# Minibinder designs against a CdiI immunity protein

The target is a CdiI immunity protein domain-containing protein from Alphaproteobacteria.

Target sequence: MDDLAFALTRFLSGEGTSLATANSLEVLLDAAYPEDETVQDVVVDLASYRPGGGEFLFDTPEMQRRLSRLQTYLKTKS

Starting binder sequence: GIIINVTQSPNFVIVRIFITDDDDDDDDEPPALIVVYRRERGSSGVTVIANRDNGNTAAVEFVDGILTITAEVFDPDDGKYVTVTIQIPQ

The predicted pose of the binder on its target:
């Protein structure tokens, strides 16, 4: 399992949802799909993520929903 | 105080600006400002995510290989806006 797939799976399972993991996903997604606008929009979503949420910020369940949709998108792409 | 977190990747820079009290480091507070710059989009690639109730703002310029972010962020302890300038070589 590559680093992107691992981090994504851990985030969706709830086992790795820290800001540090989100920042790693930002970099991994950008490196893997630098010209995919759908993926790049999720990178911006990750920038708006904080565990527990906040004003103008996604909480963990919302970010998990967005990353689940991204995972499905990536599977149809391959 | 002011804490600045920078995340860089081939296509983006994300800058998070936090305003903290002198007393301690309070991780409960969200960032006062988040700036996302997508390098290949120029000025149209700038997204500013701010606490809108405070009116925080940022301007972003890329000149001679240096990304300059000029932010005005509200410091609730002082009741004033603070100007923060961040320069990130590319």
């Amino acid at each position: 399992m590559d680093d992107l797939a691992f981090a994504l799976t851990r985030f969706l399972s709830g086992e790795g949802t820290s800001l540090a993991t989100a920042n790693s996903l930002e970099v991994l997604l950008d490196a893997a799909y630098p010209e995919d606008e759908t993926v790049q929009d999720v990178v911006v979503d990750l920038a708006s993520y904080r565990p527990g949420g906040g004003e103008f910020l996604f909480d963990t369940p919302e970010m998990q929903r967005r990353l689940s949709r991204l995972q499905t998108y990536l599977k149809t792409k391959s | 105080g002011i804490i600045i977190n920078v995340t860089q990747s081939p296509n983006f820079v994300i800058v998070r600006i936090f305003i903290t009290d002198d007393d301690d480091d309070d991780d409960d507070e969200p960032p006062a400002l988040i700036v996302v710059y997508r390098r290949e989009r120029g000025s149209s690639g700038v997204t500013v995510i701010a606490n809108r109730d405070n009116g925080n703002t940022a301007a972003v310029e890329f000149v001679d290989g240096i990304l300059t972010i000029t932010a005005e962020v509200f410091d609730p302890d002082d009741g004033k806006y603070v100007t923060v300038t961040i320069q990130i070589p590319q």

All structures and binding effects described here are computed predictions, not experimental measurements.

## Ser9→Thr/Pro30→Gln

With Ser9→Thr/Pro30→Gln, the binder is predicted to bind much more tightly. Thr9, in the first strand, keeps serine's packing against target Val27 and Asp30 and its hydrogen bond to Asp30. In a binder loop, Pro30 only grazes target Arg50 and Leu57, whereas the longer Gln30 packs against both and against Phe56. The added packing may help, as may threonine's preference for strands, but their effects cannot be separated. This becomes the working design.

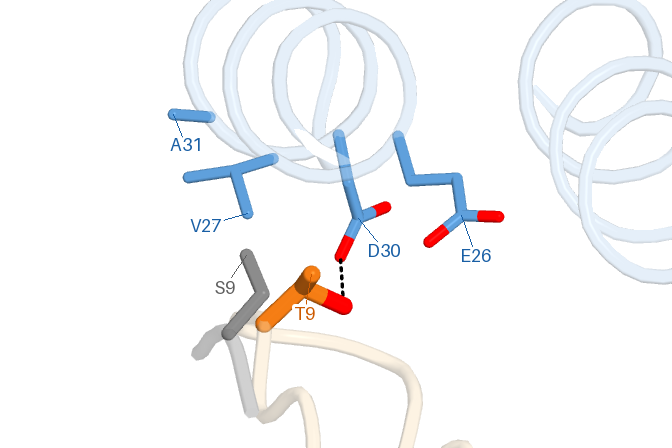
Ser9→Thr beside target Glu26, Val27, Asp30 and Ala31, with the old side chain gray, the new one orange and target residues blue. Only one of the repeated predictions is pictured each time, with dashes for its possible hydrogen bonds; a bond that most other predictions lack is treated as absent in the text.

## Thr7→Val/Pro10→Lys/Asn51→Gly

Predicted binding is essentially unchanged by Thr7→Val/Pro10→Lys/Asn51→Gly. Val7 still rests against target Asn23 but lacks the hydroxyl to hydrogen-bond with it. Lys10 trades proline's packing on target Asp30 and Ala31 for a backbone hydrogen bond to Asp30 and contact with Pro34. Gly51 gives up packing on target Phe56. Gains and losses may cancel, and the working design stays.

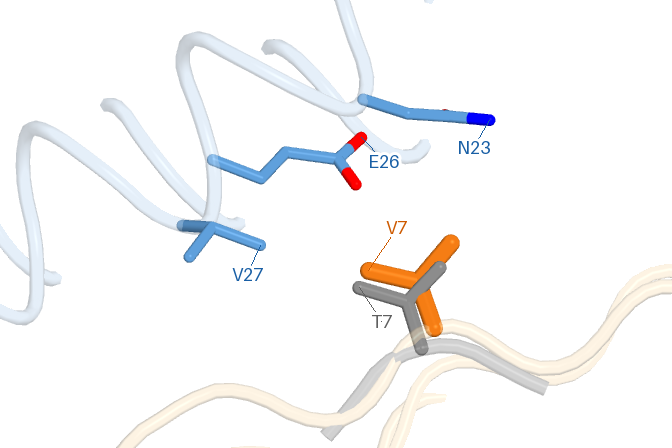
Thr7→Val with target Asn23, Glu26 and Val27.

## Thr7→Val/Gln30→Ala/Asp64→Asn

The design carrying Thr7→Val/Gln30→Ala/Asp64→Asn is a better predicted binder. Val7 again keeps only the packing on target Asn23, which now hydrogen-bonds to binder Asn5. Ala30 retains contact with target Arg50 but no longer reaches Phe56 or Leu57, so those glutamine contacts appear dispensable. Position 64 has no lasting target contact either way, though removing a negative charge could suit this acidic target. No single replacement can take the credit, and all three are carried forward.

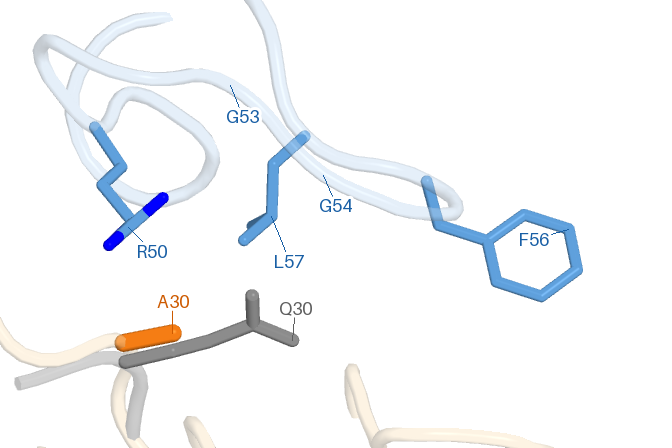
Gln30→Ala with target Arg50, Phe56 and Leu57.

## Asn11→Val/Arg16→His/Arg52→Leu

Asn11→Val/Arg16→His/Arg52→Leu is predicted to be very harmful. Asn11, in the turn after the binder's first strand, hydrogen-bonds to target Asp30 and the Pro34 backbone. Valine's side chain can do neither, and the binder adopts a different pose, with Val11 against target Glu26, Val27 and Asp30. His16 loses arginine's salt bridge to target Glu26 and hydrogen bonds to Asn23 and the Leu46 backbone, while Leu52 leaves Phe56. Losing so much polar anchoring plausibly explains the shift, and the replacements are dropped.

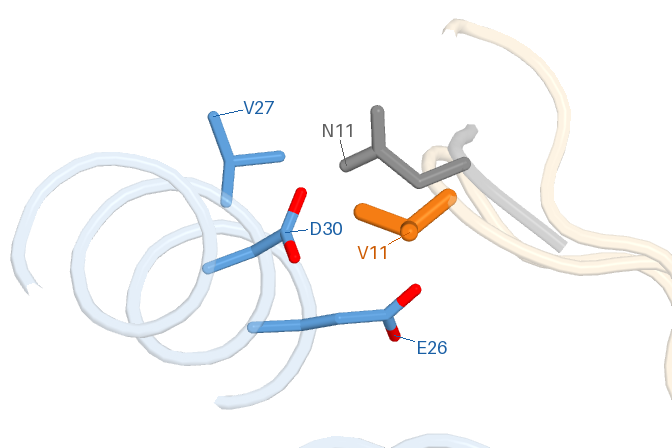
Asn11→Val with target Glu26, Val27 and Asp30, the old binder laid onto the new pose.

## Ala30→Arg/Arg38→Ser/Ala50→Gly

Ala30→Arg/Arg38→Ser/Ala50→Gly is predicted to be harmless, though no advance. Binder Arg30 packs on target Arg50 as alanine does, despite the like charge. Binder Arg38 only skims target Gln40, Asp41 and Val44 here, so shortening it probably costs little. Binder position 50 stays at the edge of target Phe56. The working design is retained.

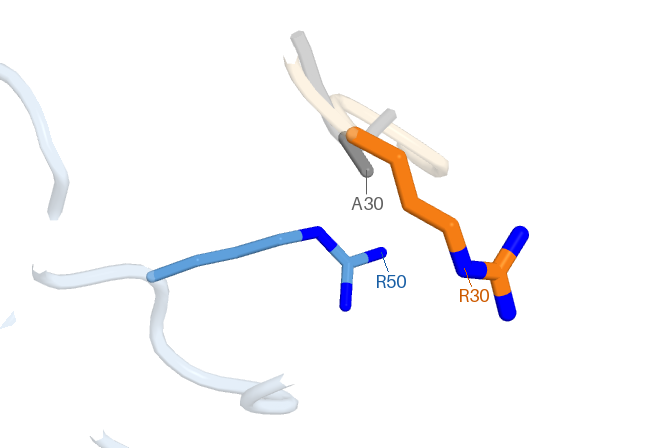
Ala30→Arg beside target Arg50.

## Gln8→Arg/Asn11→Lys/Arg52→Lys

After Gln8→Arg/Asn11→Lys/Arg52→Lys, predicted binding is sharply reduced. No reliable pose emerges, so only the old contacts offer clues. Binder Gln8 scarcely meets target Val27, and Arg52 lies against Phe56, but Asn11 is closely engaged with Asp30, Pro34 and Gln40. Lysine's charge might suit Asp30, yet its long chain probably cannot reproduce the short amide's hydrogen-bond geometry. None of these is kept.

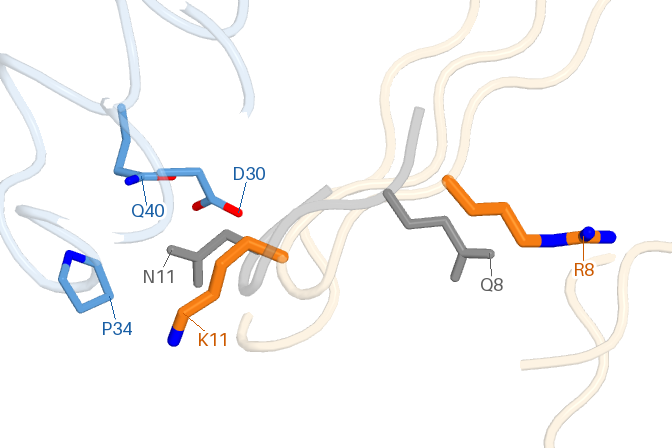
Asn11→Lys and Gln8→Arg, with target Asp30, Pro34 and Gln40.

## Thr9→His/Phe18→Tyr/Asp53→Lys

Thr9→His/Phe18→Tyr/Asp53→Lys gives a far poorer predicted binder, and the complex cannot be modelled with confidence. Binder Thr9 fits against Glu26, Val27 and Asp30 on a target helix, where a histidine ring may be too bulky. Binder Phe18 only brushes target Leu19. Lys53 would remove the like-charge pairing of binder Asp53 with target Glu55, but no benefit is apparent. The working design stands.

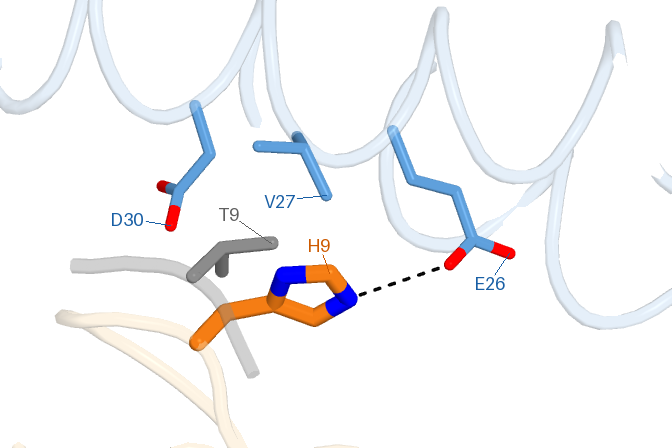
Thr9→His with target Glu26, Val27 and Asp30.

## Pro10→Leu/Arg16→Val

With Pro10→Leu/Arg16→Val, the binder is predicted to bind more weakly. Leu10 makes the same kinds of contact with target Asp30 and Pro34 as the tolerated Lys10, which directs suspicion toward position 16 in the second strand. Valine is short and uncharged, so the salt bridge to target Glu26 and the hydrogen bonds to Asn23 and Leu46 disappear, leaving a faint contact with Arg50. The pair is set aside.

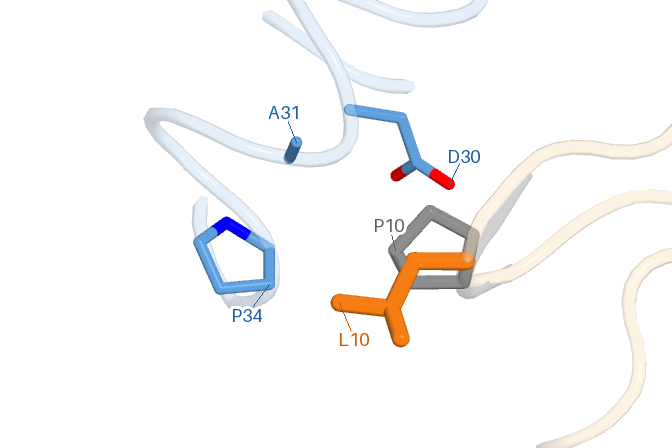
Pro10→Leu with target Asp30, Ala31 and Pro34.

## Ala50→Val/Arg52→Lys

Ala50→Val/Arg52→Lys leaves predicted binding about the same and is not adopted. Binder Val50 hardly reaches target Phe56, just like alanine, and Lys52 loses arginine's packing on that ring. This loop contact therefore seems inessential, making Arg52→Lys an unlikely main cause of the earlier loss alongside Gln8→Arg/Asn11→Lys.

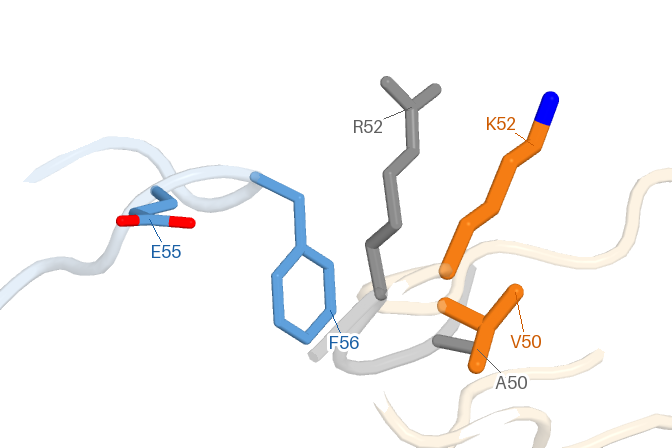
Ala50→Val and Arg52→Lys, with target Glu55 and Phe56.

## Phe12→Met/Asp28→His/Glu29→Phe

Phe12→Met/Asp28→His/Glu29→Phe is predicted to be harmful. Phe12, in the binder's second strand, packs among target Asp30, Gln40, Val43 and Val44. Methionine keeps the others but loses Asp30, perhaps because a flexible chain fills this space less fully than a ring. In the binder's acidic loop, His28 loses the backbone hydrogen bond to target Arg50, and Phe29, like glutamate, makes only marginal contact with it. Either lost contact could matter, and the working design remains.

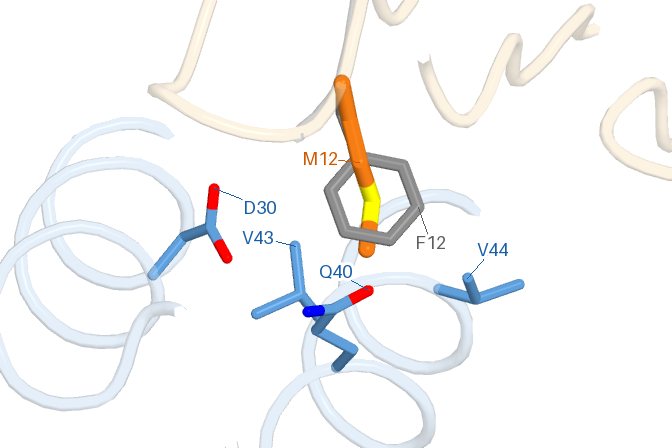
Phe12→Met with target Asp30, Gln40, Val43 and Val44.

## Asn11→Tyr/Ile49→Leu/Arg52→His

Predicted binding is greatly reduced by Asn11→Tyr/Ile49→Leu/Arg52→His, with no trustworthy pose. In the working design, binder Ile49 packs on target Ser48 and Arg52 on Phe56. The likelier trouble is Tyr11, whose large ring is a poor substitute for an amide bonded to target Asp30 and Pro34. Valine, lysine and tyrosine here all accompany large predicted losses, although never as lone replacements. The design is discarded.

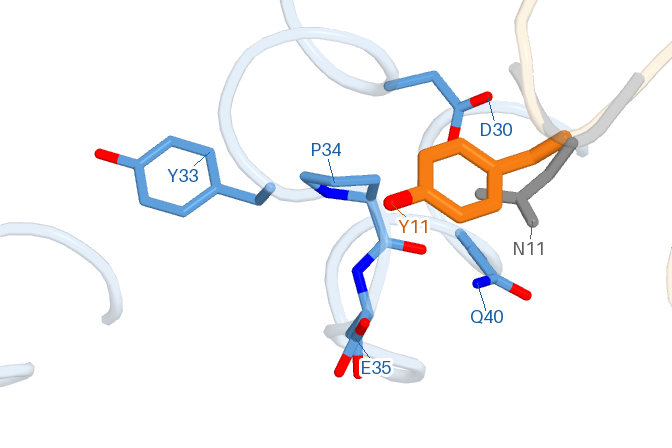
Asn11→Tyr with target Asp30, Pro34 and Gln40, the variant laid onto the earlier design's pose.

## Ile14→Arg/Glu29→Val/Asp53→Thr

The binder with Ile14→Arg/Glu29→Val/Asp53→Thr is predicted to bind far more weakly, and its placement is uncertain. Ile14, in the second strand, packs between target Glu26 and Ala47. Arginine could in principle pair with Glu26, but it may be too long and polar for this space. Val29 also removes a charge near target Arg50, and Thr53 one near Glu55, so the cause is unresolved. Nothing is carried forward.

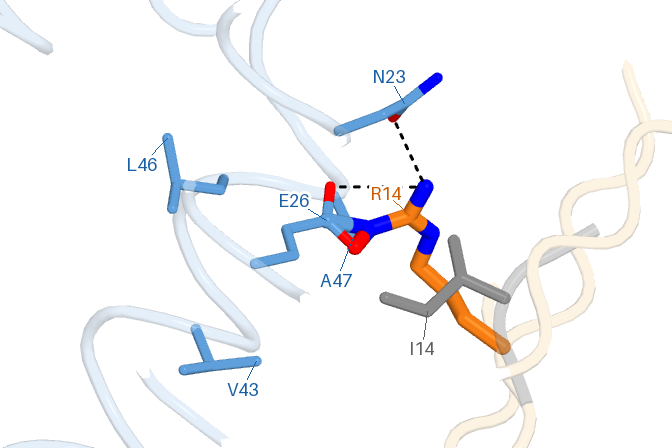
Ile14→Arg with target Glu26, Val43 and Ala47.

## Thr9→His/Asp53→Arg

Thr9→His/Asp53→Arg is predicted to be strongly harmful. Again no dependable pose is found. Crowding of target Glu26, Val27 and Asp30 by binder His9 would explain both designs that contain it. However, both also put a positive residue at binder position 53, and every design replacing Asp53 fares badly, so its apparent repulsion from target Glu55 may be misleading. The working design keeps Thr9 and Asp53.

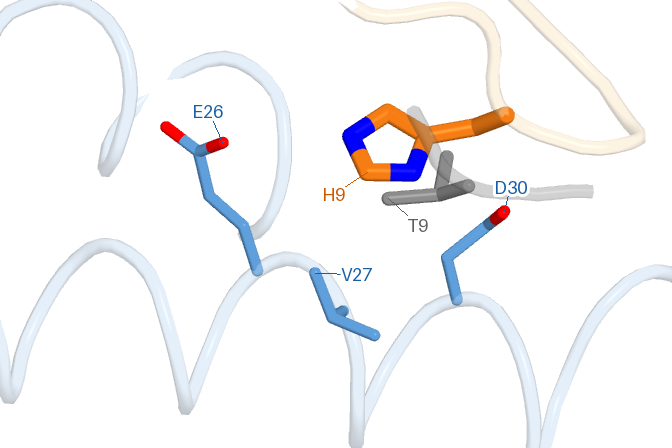
Thr9→His shown against target Glu26, Val27 and Asp30.

## Asp26→Leu/Val48→Ile/Ile66→Val

Predicted binding is improved by Asp26→Leu/Val48→Ile/Ile66→Val. Binder Asp26 has no stable target contact, while Leu26 lightly touches target Leu19. Positions 48 and 66, both in strands, remain out of contact and may act through the binder's fold. Elsewhere, binder Arg16 gains packing on target Leu19 and Ala47, and binder Asp27 on Ser18, although the hydrogen bonds from Asn5 and Arg16 to target Asn23 are lost. A subtle reseating could explain the gain, which belongs to the set as a whole. This becomes the working design.

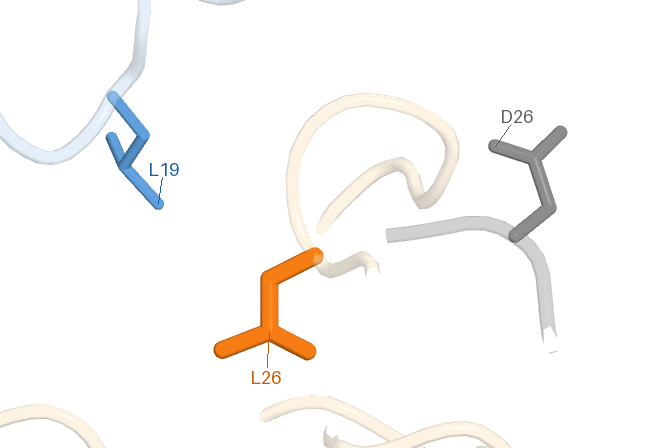
Asp26→Leu beside target Leu19, the old binder laid onto the new pose.

## Ala30→Ile/Glu40→Lys/Ser44→Pro

Ala30→Ile/Glu40→Lys/Ser44→Pro is predicted to be roughly neutral. Binder Ile30 packs on target Arg50 as alanine does, so extra bulk seems to add nothing. Binder loop positions 40 and 44 lack steady contacts before and after. The salt bridge from binder Arg41 to target Glu37 disappears without evident cost. The working design is unchanged.

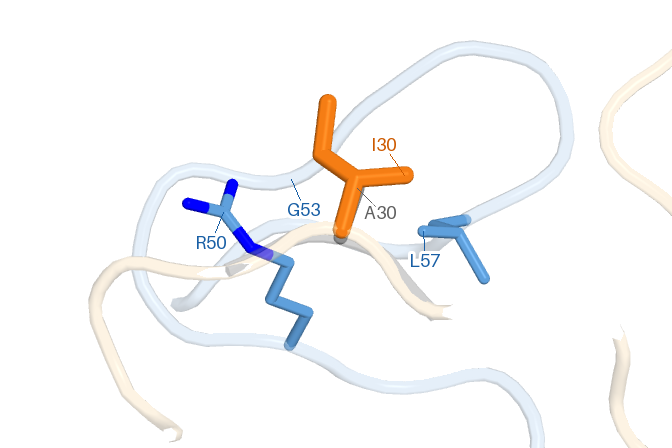
Ala30→Ile with target Arg50, Gly53 and Leu57.

## Pro10→Lys/Arg38→Asp

With Pro10→Lys/Arg38→Asp, predicted binding is essentially unchanged. Binder Lys10 again forms a backbone hydrogen bond to target Asp30 and reaches Pro34. Binder Arg38, in the third strand, now hydrogen-bonds to target Gln40 and forms a salt bridge with Asp41; aspartate loses both, and the Arg41 bridge to target Glu37 also goes. These pairings may be worth little, perhaps because water competes for them, or Lys10 may compensate. Neither replacement is kept.

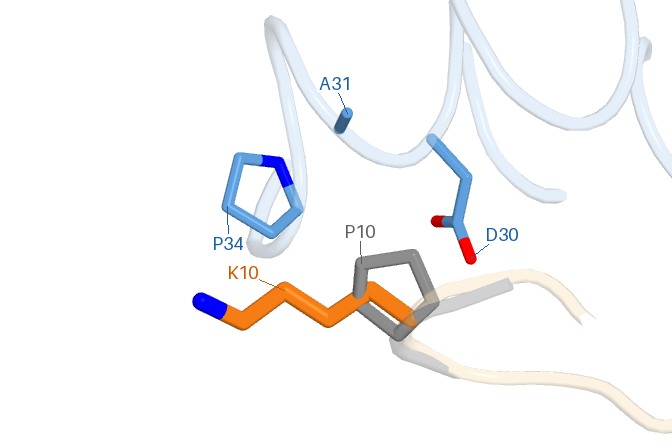
Pro10→Lys with target Asp30, Ala31 and Pro34.

## Pro10→Ser/Asp27→Gln/Asn51→Asp

Pro10→Ser/Asp27→Gln/Asn51→Asp yields a poorer predicted binder. Ser10 gains the backbone hydrogen bond to target Asp30 but, unlike lysine, offers no packing in place of proline's. Binder Gln27 keeps contact with target Ser18 and the Leu19 backbone but loses Pro51. Binder Asp51 packs on target Phe56 while bringing a negative charge close to Glu55. Lost packing and repulsion may both contribute, and the design is passed over.

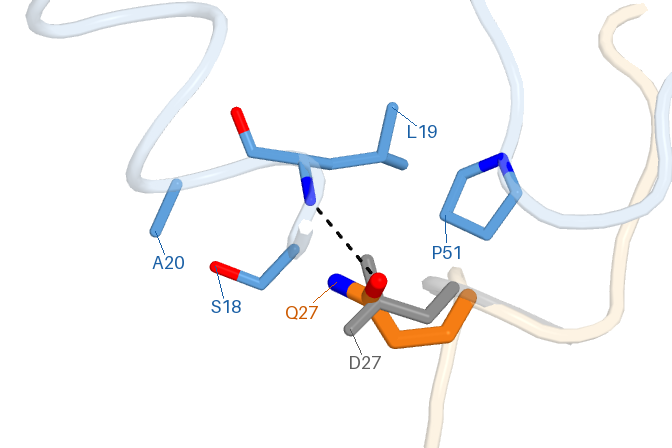
Asp27→Gln with target Ser18, Leu19 and Pro51.

## Gln8→Pro/Phe12→His

Gln8→Pro/Phe12→His is predicted to be very harmful. Binder His12 hydrogen-bonds to target Asp30 and Gln40 but keeps its packing only on Val43, suggesting that polar bonds are poor compensation for phenylalanine's hydrophobic fit. Pro8 makes no steady contact and, lacking a backbone NH, may distort the first strand. Consistent with this, binder Val7 leaves target Asn23, Thr9 stops packing on Asp30, and Asn11 loses its bond to Pro34. The pair is not kept.

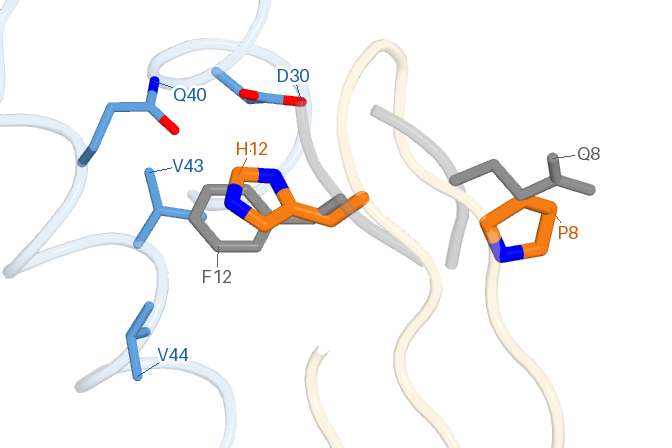
Phe12→His and Gln8→Pro, with target Asp30, Gln40, Val43 and Val44.

## The resulting design

The best design overall is the one reached with Asp26→Leu/Val48→Ile/Ile66→Val, and it also carries Thr7→Val, Ser9→Thr, Pro30→Ala and Asp64→Asn. It is a far better predicted binder than the start, with a confidently modelled interface.

Final binder sequence: GIIINVVQTPNFVIVRIFITDDDDDLDDEAPALIVVYRRERGSSGVTIIANRDNGNTAAVEFVNGVLTITAEVFDPDDGKYVTVTIQIPQ

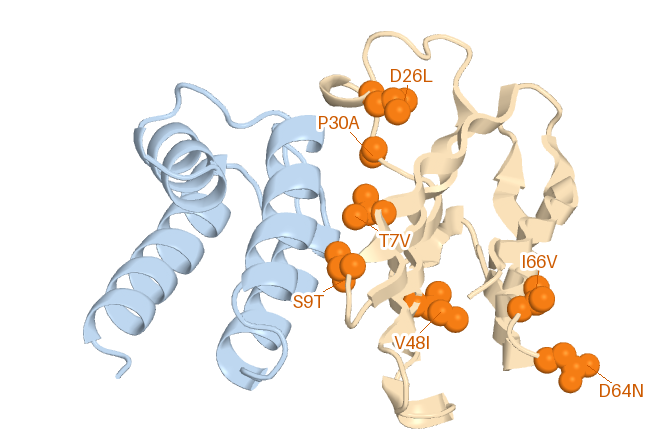
The whole final complex, with the target pale blue, the binder pale orange and side chains that differ from the start as orange spheres.

## What this target wants

The predictions favor a binder whose first two strands and connecting turn lie against the target helices bearing Glu26, Asp30, Val43 and Ala47. Because replacements come in groups, each position's preference is an inference.

On the binder, position 9 favors a small hydroxyl-bearing side chain, here threonine, bonded to target Asp30. Position 11 favors asparagine's compact amide at target Asp30 and Pro34. Position 12 favors a hydrophobic ring against target Val43 and Val44, and position 14 an aliphatic side chain between Glu26 and Ala47. Position 16 favors arginine, which reaches both the charge of target Glu26 and the backbone of Leu46 and Ala47.

Binder residues 27 to 30 add a second patch around target Ser18, Leu19, Arg50 and Pro51, where alanine suffices at position 30. Binder positions 30, 38 and 50 accept varied side chains, and position 10 takes proline or lysine.

The predictions argue against bulk at binder position 9, replacing Asn11, polar residues at 12 or 14, shortening Arg16, proline in the first strand and added negative charge beside target Glu55. They also give no support to replacing binder Asp53 simply because its charge looks mismatched.